Engineer: A tryptophan stands out on a helix of our target, toxin HigB-2 from an Omnitrophica bacterium. The target sequence is: MQFIETTVFTKLICELLSEKEYWGLQTALAGNPKAGDLIPGGRGLRKIRWRSGKKGKGKSGGIRVIYYCFSTERLYMIYAYEKSKQGDLTKHQLKVLSAYVVKGVL

The starting nanobody is: QVQLVEYGGGSVQAGGYLRLSCVASGSIFSIYRQGWYRQAPGKERELVASINRRGTTDYADSVKGRFTISRDNAKNTVYLQMNSLKPEDTAVYYCAALTRGRVSSLYWGQGTQVTVSS

Analyst: Every structure and outcome here is computed, with binding judged from models of the complex rather than measured. Numbering runs sequentially along each chain, without an antibody scheme. The starting nanobody has no reliable placement on the target.

Engineer: How does Leu98Asp, in the binder's CDR3, fare?

Analyst: It ranks worse, so the start remains the running best. A hydrophobic side chain becomes an acid, but neither version docks convincingly, so contacts offer no explanation.

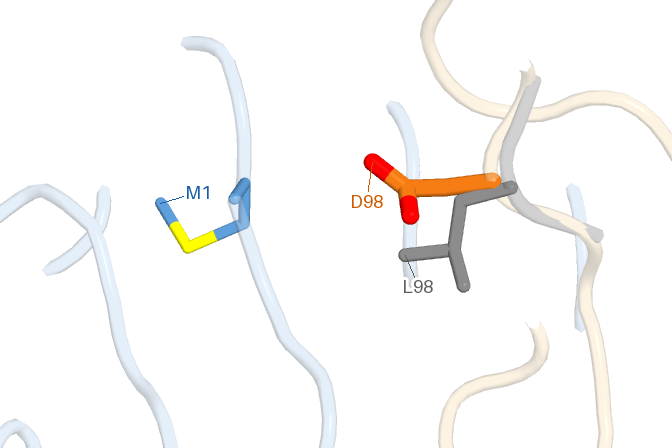
Leu98Asp near target Met1, with the old binder laid onto the new pose, the old side chain gray, the new one orange and target residues blue. Only one of the repeated predictions is pictured each time, with dashes for its possible hydrogen bonds; only those that persist from model to model count as bonds in the text.

Engineer: What about Arg100Thr with Ser104His, both in CDR3?

Analyst: The pair ranks worse and is dropped. The pose is still uncertain, and neither substitution can be blamed individually.

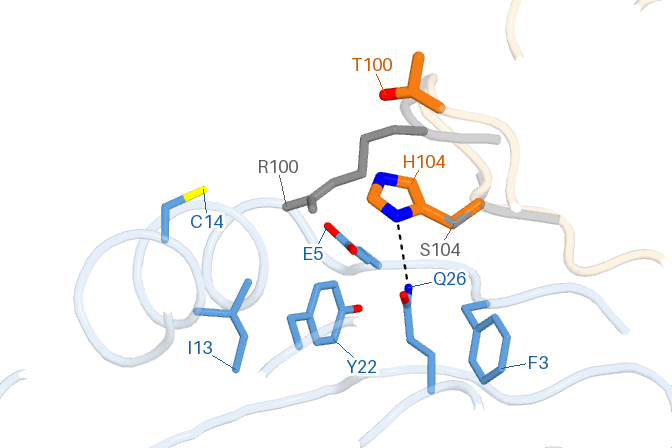
Ser104His and Arg100Thr with target Phe3, Glu5, Tyr22 and Gln26.

Engineer: And Tyr32Val in CDR1?

Analyst: That design ranks better and becomes the running best. A credible pose appears, with Val32 grazing target Glu19. So faint a contact explains little; removing the bulky ring may let the binder settle.

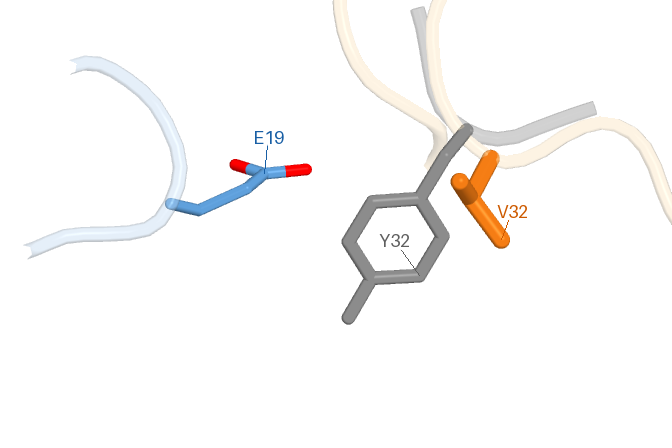
Tyr32Val beside target Glu19.

Engineer: What comes of combining Val32Asn, Asp58Gln in CDR2, and Ser104Gln and Ser105Thr in CDR3?

Analyst: Together they rank better, and all four carry forward. Asn32 hydrogen-bonds to target Glu19, which valine's side chain cannot do. Gln58 still rests against target Lys20, without aspartate's salt bridge. Gln104 keeps the backbone bond to target Phe3 and adds hydrogen bonds to Glu5 and Gln26. Thr105 packs against target Gln2, which serine only brushed, and binder Arg102 gains a backbone bond to Glu5. CDR3 appears to pair more fully with the target's first strand, though the credit is shared.

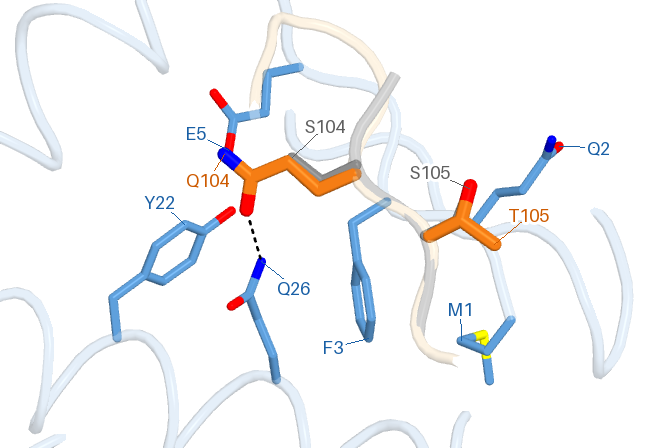
Ser104Gln and Ser105Thr with target Gln2, Phe3, Glu5 and Gln26.

Engineer: How does Gly101Tyr in CDR3 do?

Analyst: It ranks far worse, and glycine stays. Gly101 only skims target Glu5, yet with tyrosine no dependable pose remains. The loop may need glycine's backbone freedom.

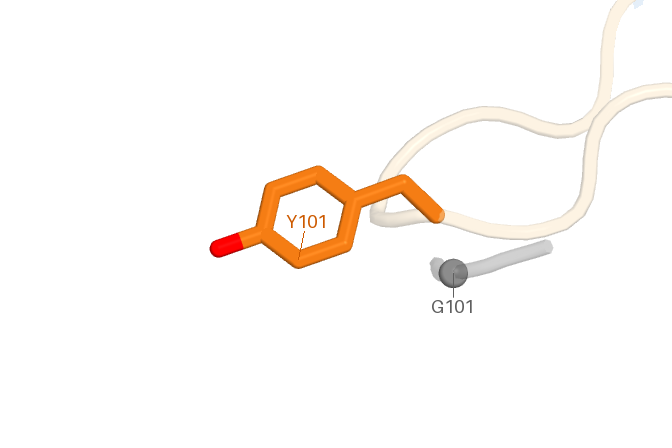
Gly101Tyr, with no target residue close enough to be drawn.

Engineer: What does Arg33Ser in CDR1 do?

Analyst: The design ranks worse and is set aside. Arg33 forms a salt bridge with target Glu19 and lies against Trp23; short, neutral serine keeps only the tryptophan contact. Binder Tyr37 also loses its hydrogen bonds to target Trp23 and Thr27, and binder Leu106 loses Trp23. Arginine seems to steady the surrounding patch.

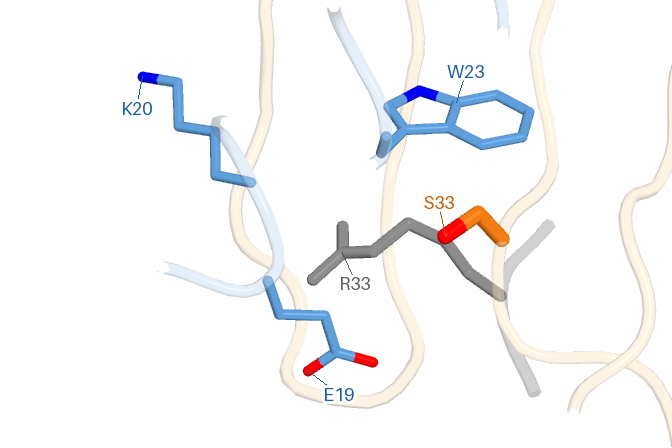
Arg33Ser with target Glu19, Lys20 and Trp23.

Engineer: And Asn32Ser together with Arg33Thr?

Analyst: They rank worse, leaving the running best unchanged. Thr33 still meets target Trp23, but both the salt bridge and Asn32's hydrogen bond to target Glu19 disappear. Leaving that acid with fewer partners is the likely cost.

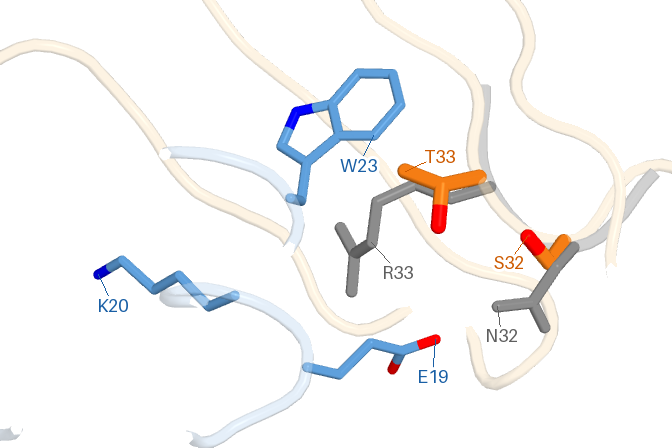
Arg33Thr and Asn32Ser with target Glu19, Lys20 and Trp23.

Engineer: Where does Arg33Ile with Gln104His land?

Analyst: It ranks worse and is discarded. Ile33 touches target Glu19 and Trp23 but offers no charge. His104 keeps the bonds to target Phe3 and Gln26 while losing Glu5, as does binder Arg102's backbone. Either substitution could be responsible.

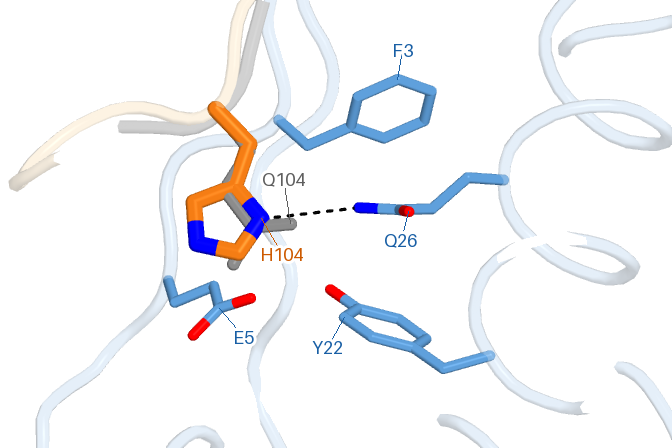
Gln104His with target Phe3, Glu5, Tyr22 and Gln26.

Engineer: What happens with Arg33Tyr plus Gly101Arg, Val103Ile and Leu106Glu in CDR3?

Analyst: That design ranks far worse, and none is kept. The pose becomes unreliable. Previously, besides Arg33's salt bridge, Val103 packed against target Gln2 and Ile4, while Leu106 lay on Trp23 and bonded to Met1 through its backbone. An acid seems ill suited to leucine's place, but the four effects cannot be separated.

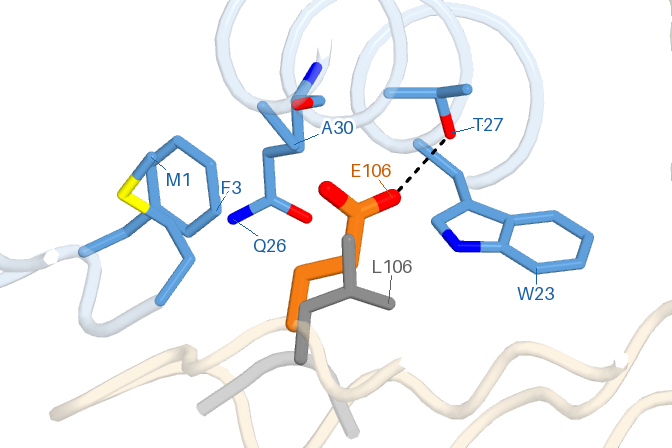
Leu106Glu with target Met1, Phe3, Trp23 and Thr27.

Engineer: How about Gly101Arg with Arg102His?

Analyst: These rank far worse and are dropped too. Arg102's packing and backbone bond with target Glu5 give way to an uncertain pose. Every replacement of Gly101 coincides with that loss, suggesting glycine matters, although histidine may contribute here.

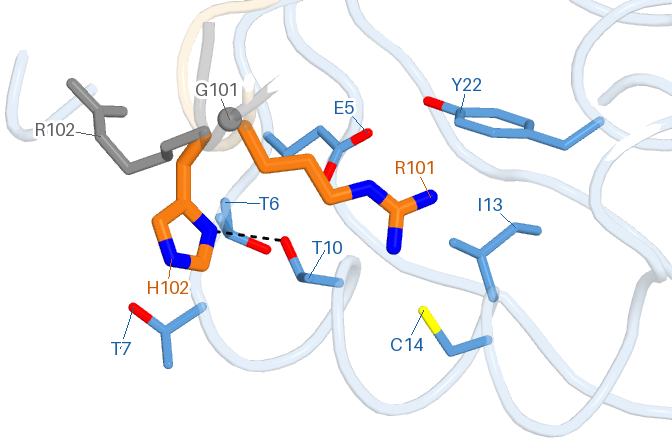
Arg102His and Gly101Arg with target Glu5, Thr6 and Thr7.

Engineer: What about Leu106Phe alone?

Analyst: Phenylalanine ranks worse, so leucine stays. The ring keeps the backbone bond to target Met1 and the packing on Trp23, and adds Phe3. These contacts don't account for the decline.

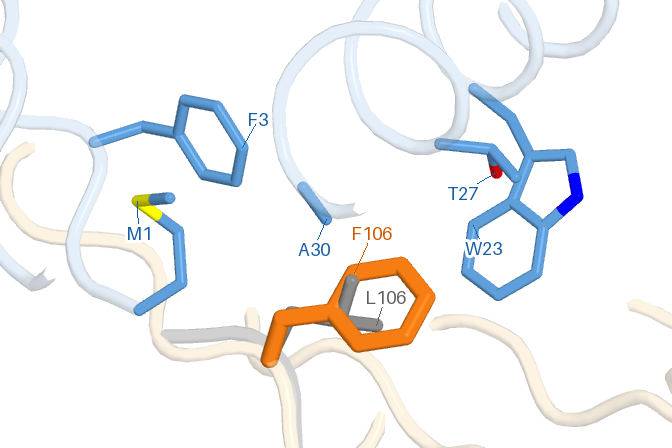
Leu106Phe with target Met1, Phe3 and Trp23.

Engineer: And Asn32Ser with Thr105Asp?

Analyst: The combination ranks worse and isn't retained. Asp105 adds a hydrogen bond to the packing on target Gln2, and binder Leu106 gains Phe3, but Ser32 loses hold of target Glu19. That loss may outweigh the gains, or the new charge may be unwelcome.

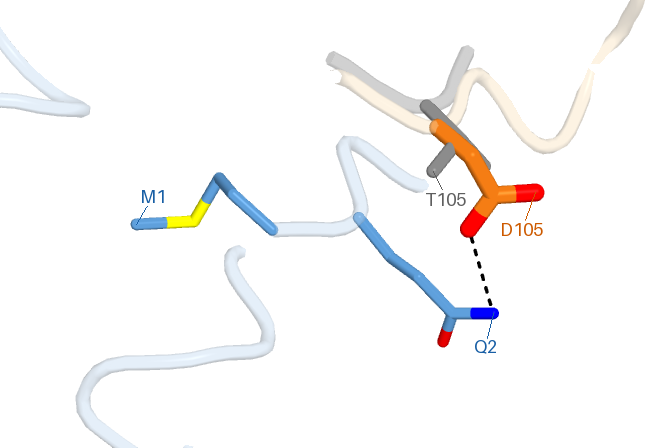
Thr105Asp with target Met1 and Gln2.

Engineer: How do Gln34Met in CDR1 and Thr56Ser in CDR2 fare?

Analyst: They rank better, giving a new running best. Neither old residue contacts the target consistently; now Met34 brushes target Trp23 and Ser56 brushes Lys20. Nonpolar methionine plausibly suits the tryptophan ring, but such light contacts leave the cause open.

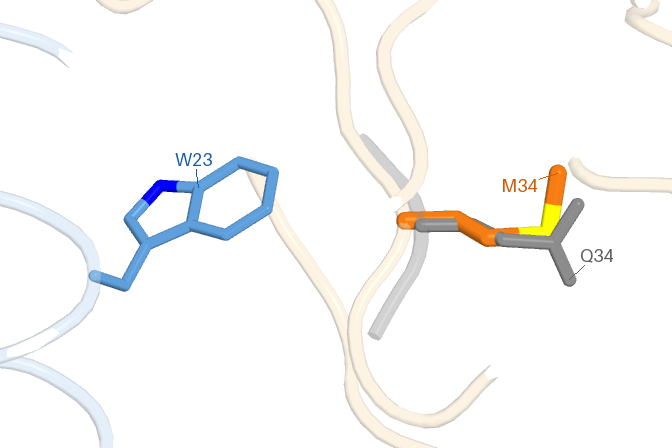
Gln34Met beside target Trp23.

Engineer: What does the reversal Gln58Asp do?

Analyst: It ranks worse, so glutamine remains. Both residues pack against target Lys20, and aspartate's earlier salt bridge doesn't return. Glutamine is favored here, though the contacts don't show why.

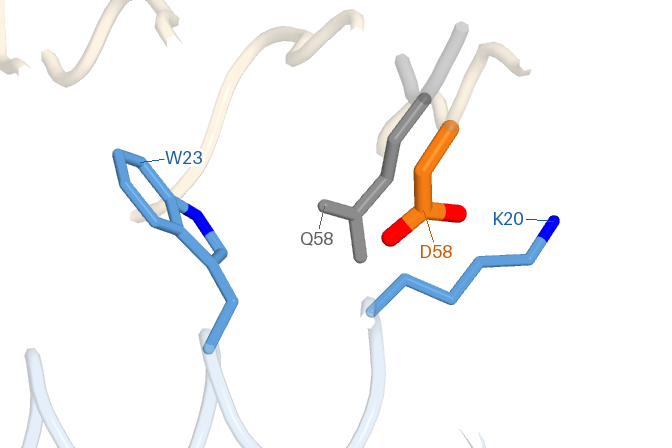
Gln58Asp with target Lys20 and Trp23.

Engineer: And Gln104Tyr?

Analyst: Tyrosine ranks far worse and is rejected. The backbone bond to target Phe3 survives, but packing on Phe3, Glu5 and Tyr22 replaces the hydrogen bonds to Glu5 and Gln26. Binder Ala96 loses Trp23, Arg102 its backbone bond to Glu5, and Thr105 its packing on Gln2. The ring probably nudges CDR3 out of place.

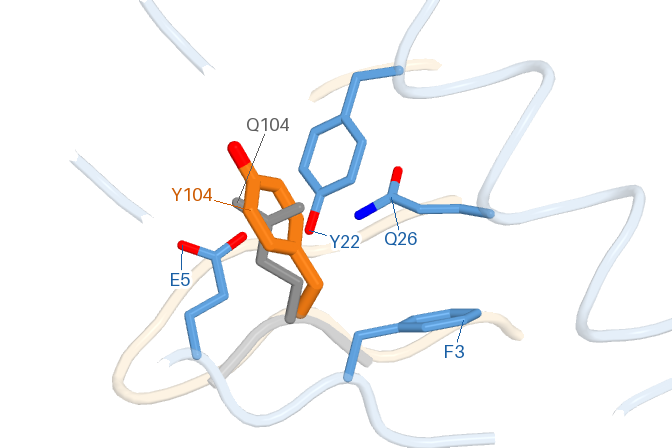
Gln104Tyr with target Phe3, Glu5, Tyr22 and Gln26.

Engineer: What comes of Ser56Gly with Gln104Asn?

Analyst: The running best stands, as this ranks far worse. Gly56 loses the light touch on target Lys20. Asn104 keeps its bonds to target Phe3 and Glu5 but misses Gln26, perhaps because it is one carbon shorter. Binder Asn52 also loses its hydrogen bond to Glu19, and Thr105 its packing on Gln2. Neither substitution is isolated.

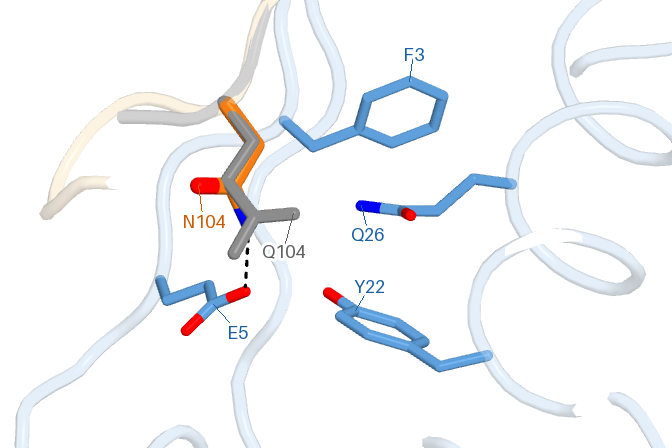
Gln104Asn with target Phe3, Glu5, Tyr22 and Gln26.

Engineer: How does Ser50Asn in CDR2 do with Leu106Met?

Analyst: That pair ranks far worse and is left behind. Asn50 meets target Trp23 as serine does. Met106 keeps the backbone bond to Met1, but trades leucine's contacts with Trp23 and Thr27 for Ala30. Binder Ala96 loses Trp23 and Leu98 loses Gln26, suggesting that one or both substitutions loosen the packing against the helix.

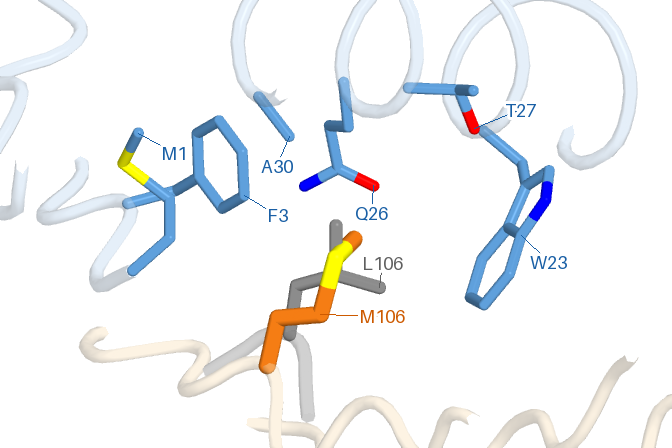
Leu106Met with target Met1, Trp23, Thr27 and Ala30.

Engineer: And Thr57Asp in CDR2 with Leu106Ile?

Analyst: They rank worse and aren't adopted. Position 57 keeps its backbone hydrogen bond to target Lys20. Ile106 retains the Met1 backbone bond and Thr27, but packs on Met1 and Phe3 in place of Trp23. Its different branching may fit less well, though aspartate could share the blame.

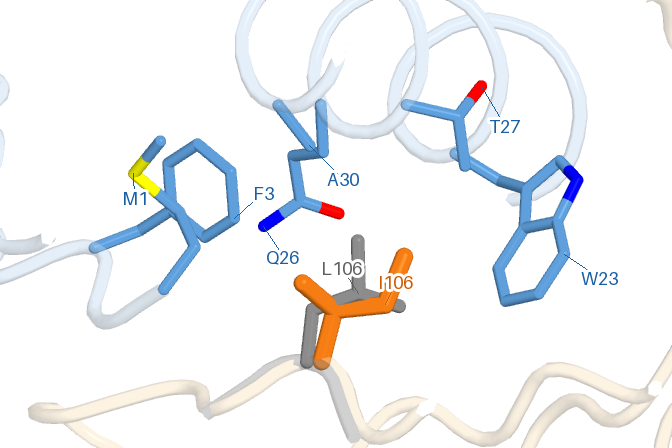
Leu106Ile with target Met1, Phe3, Trp23 and Thr27.

Engineer: Which design is best overall?

Analyst: The one carrying Tyr32Asn, Gln34Met, Thr56Ser, Asp58Gln, Ser104Gln and Ser105Thr. It ranks far better than the start, with moderate confidence in its predicted interface: QVQLVEYGGGSVQAGGYLRLSCVASGSIFSINRMGWYRQAPGKERELVASINRRGSTQYADSVKGRFTISRDNAKNTVYLQMNSLKPEDTAVYYCAALTRGRVQTLYWGQGTQVTVSS

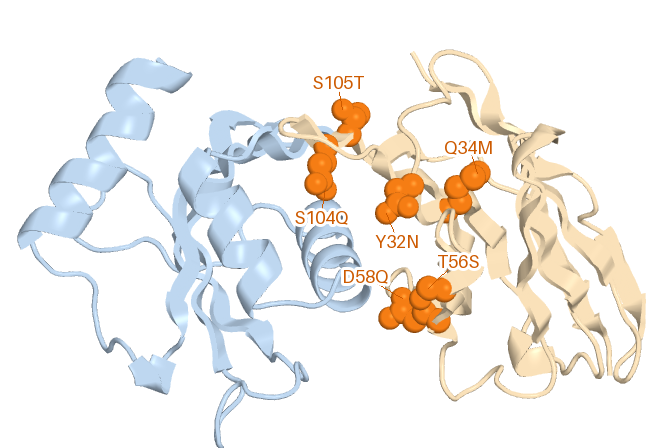
The final complex, with the target pale blue, the binder pale orange and side chains that differ from the start as orange spheres.

Engineer: So what does this target want from a binder?

Analyst: The predictions favor a CDR3 that runs along the target's first strand, with binder positions 102, 104 and 106 making backbone bonds to Glu5, Phe3 and Met1, and Val103 and Thr105 packing alongside. Glycine is preferred at 101. At 104, glutamine has the length and polarity to bond with both Glu5 and Gln26.

On the helix, they favor surrounding target Trp23 with small Ser50 and Ala96, hydrophobic Leu98 and Leu106, and framework Tyr37, which hydrogen-bonds to Trp23 and Thr27. Target Glu19 is best served by positively charged Arg33, with asparagines at 32 and 52 as hydrogen-bond partners. Beside target Lys20, neutral Gln58 is preferred to aspartate.

They argue against replacing Gly101, removing the charge at 33, or putting aromatic rings at 104 or 106, even where a ring adds contacts.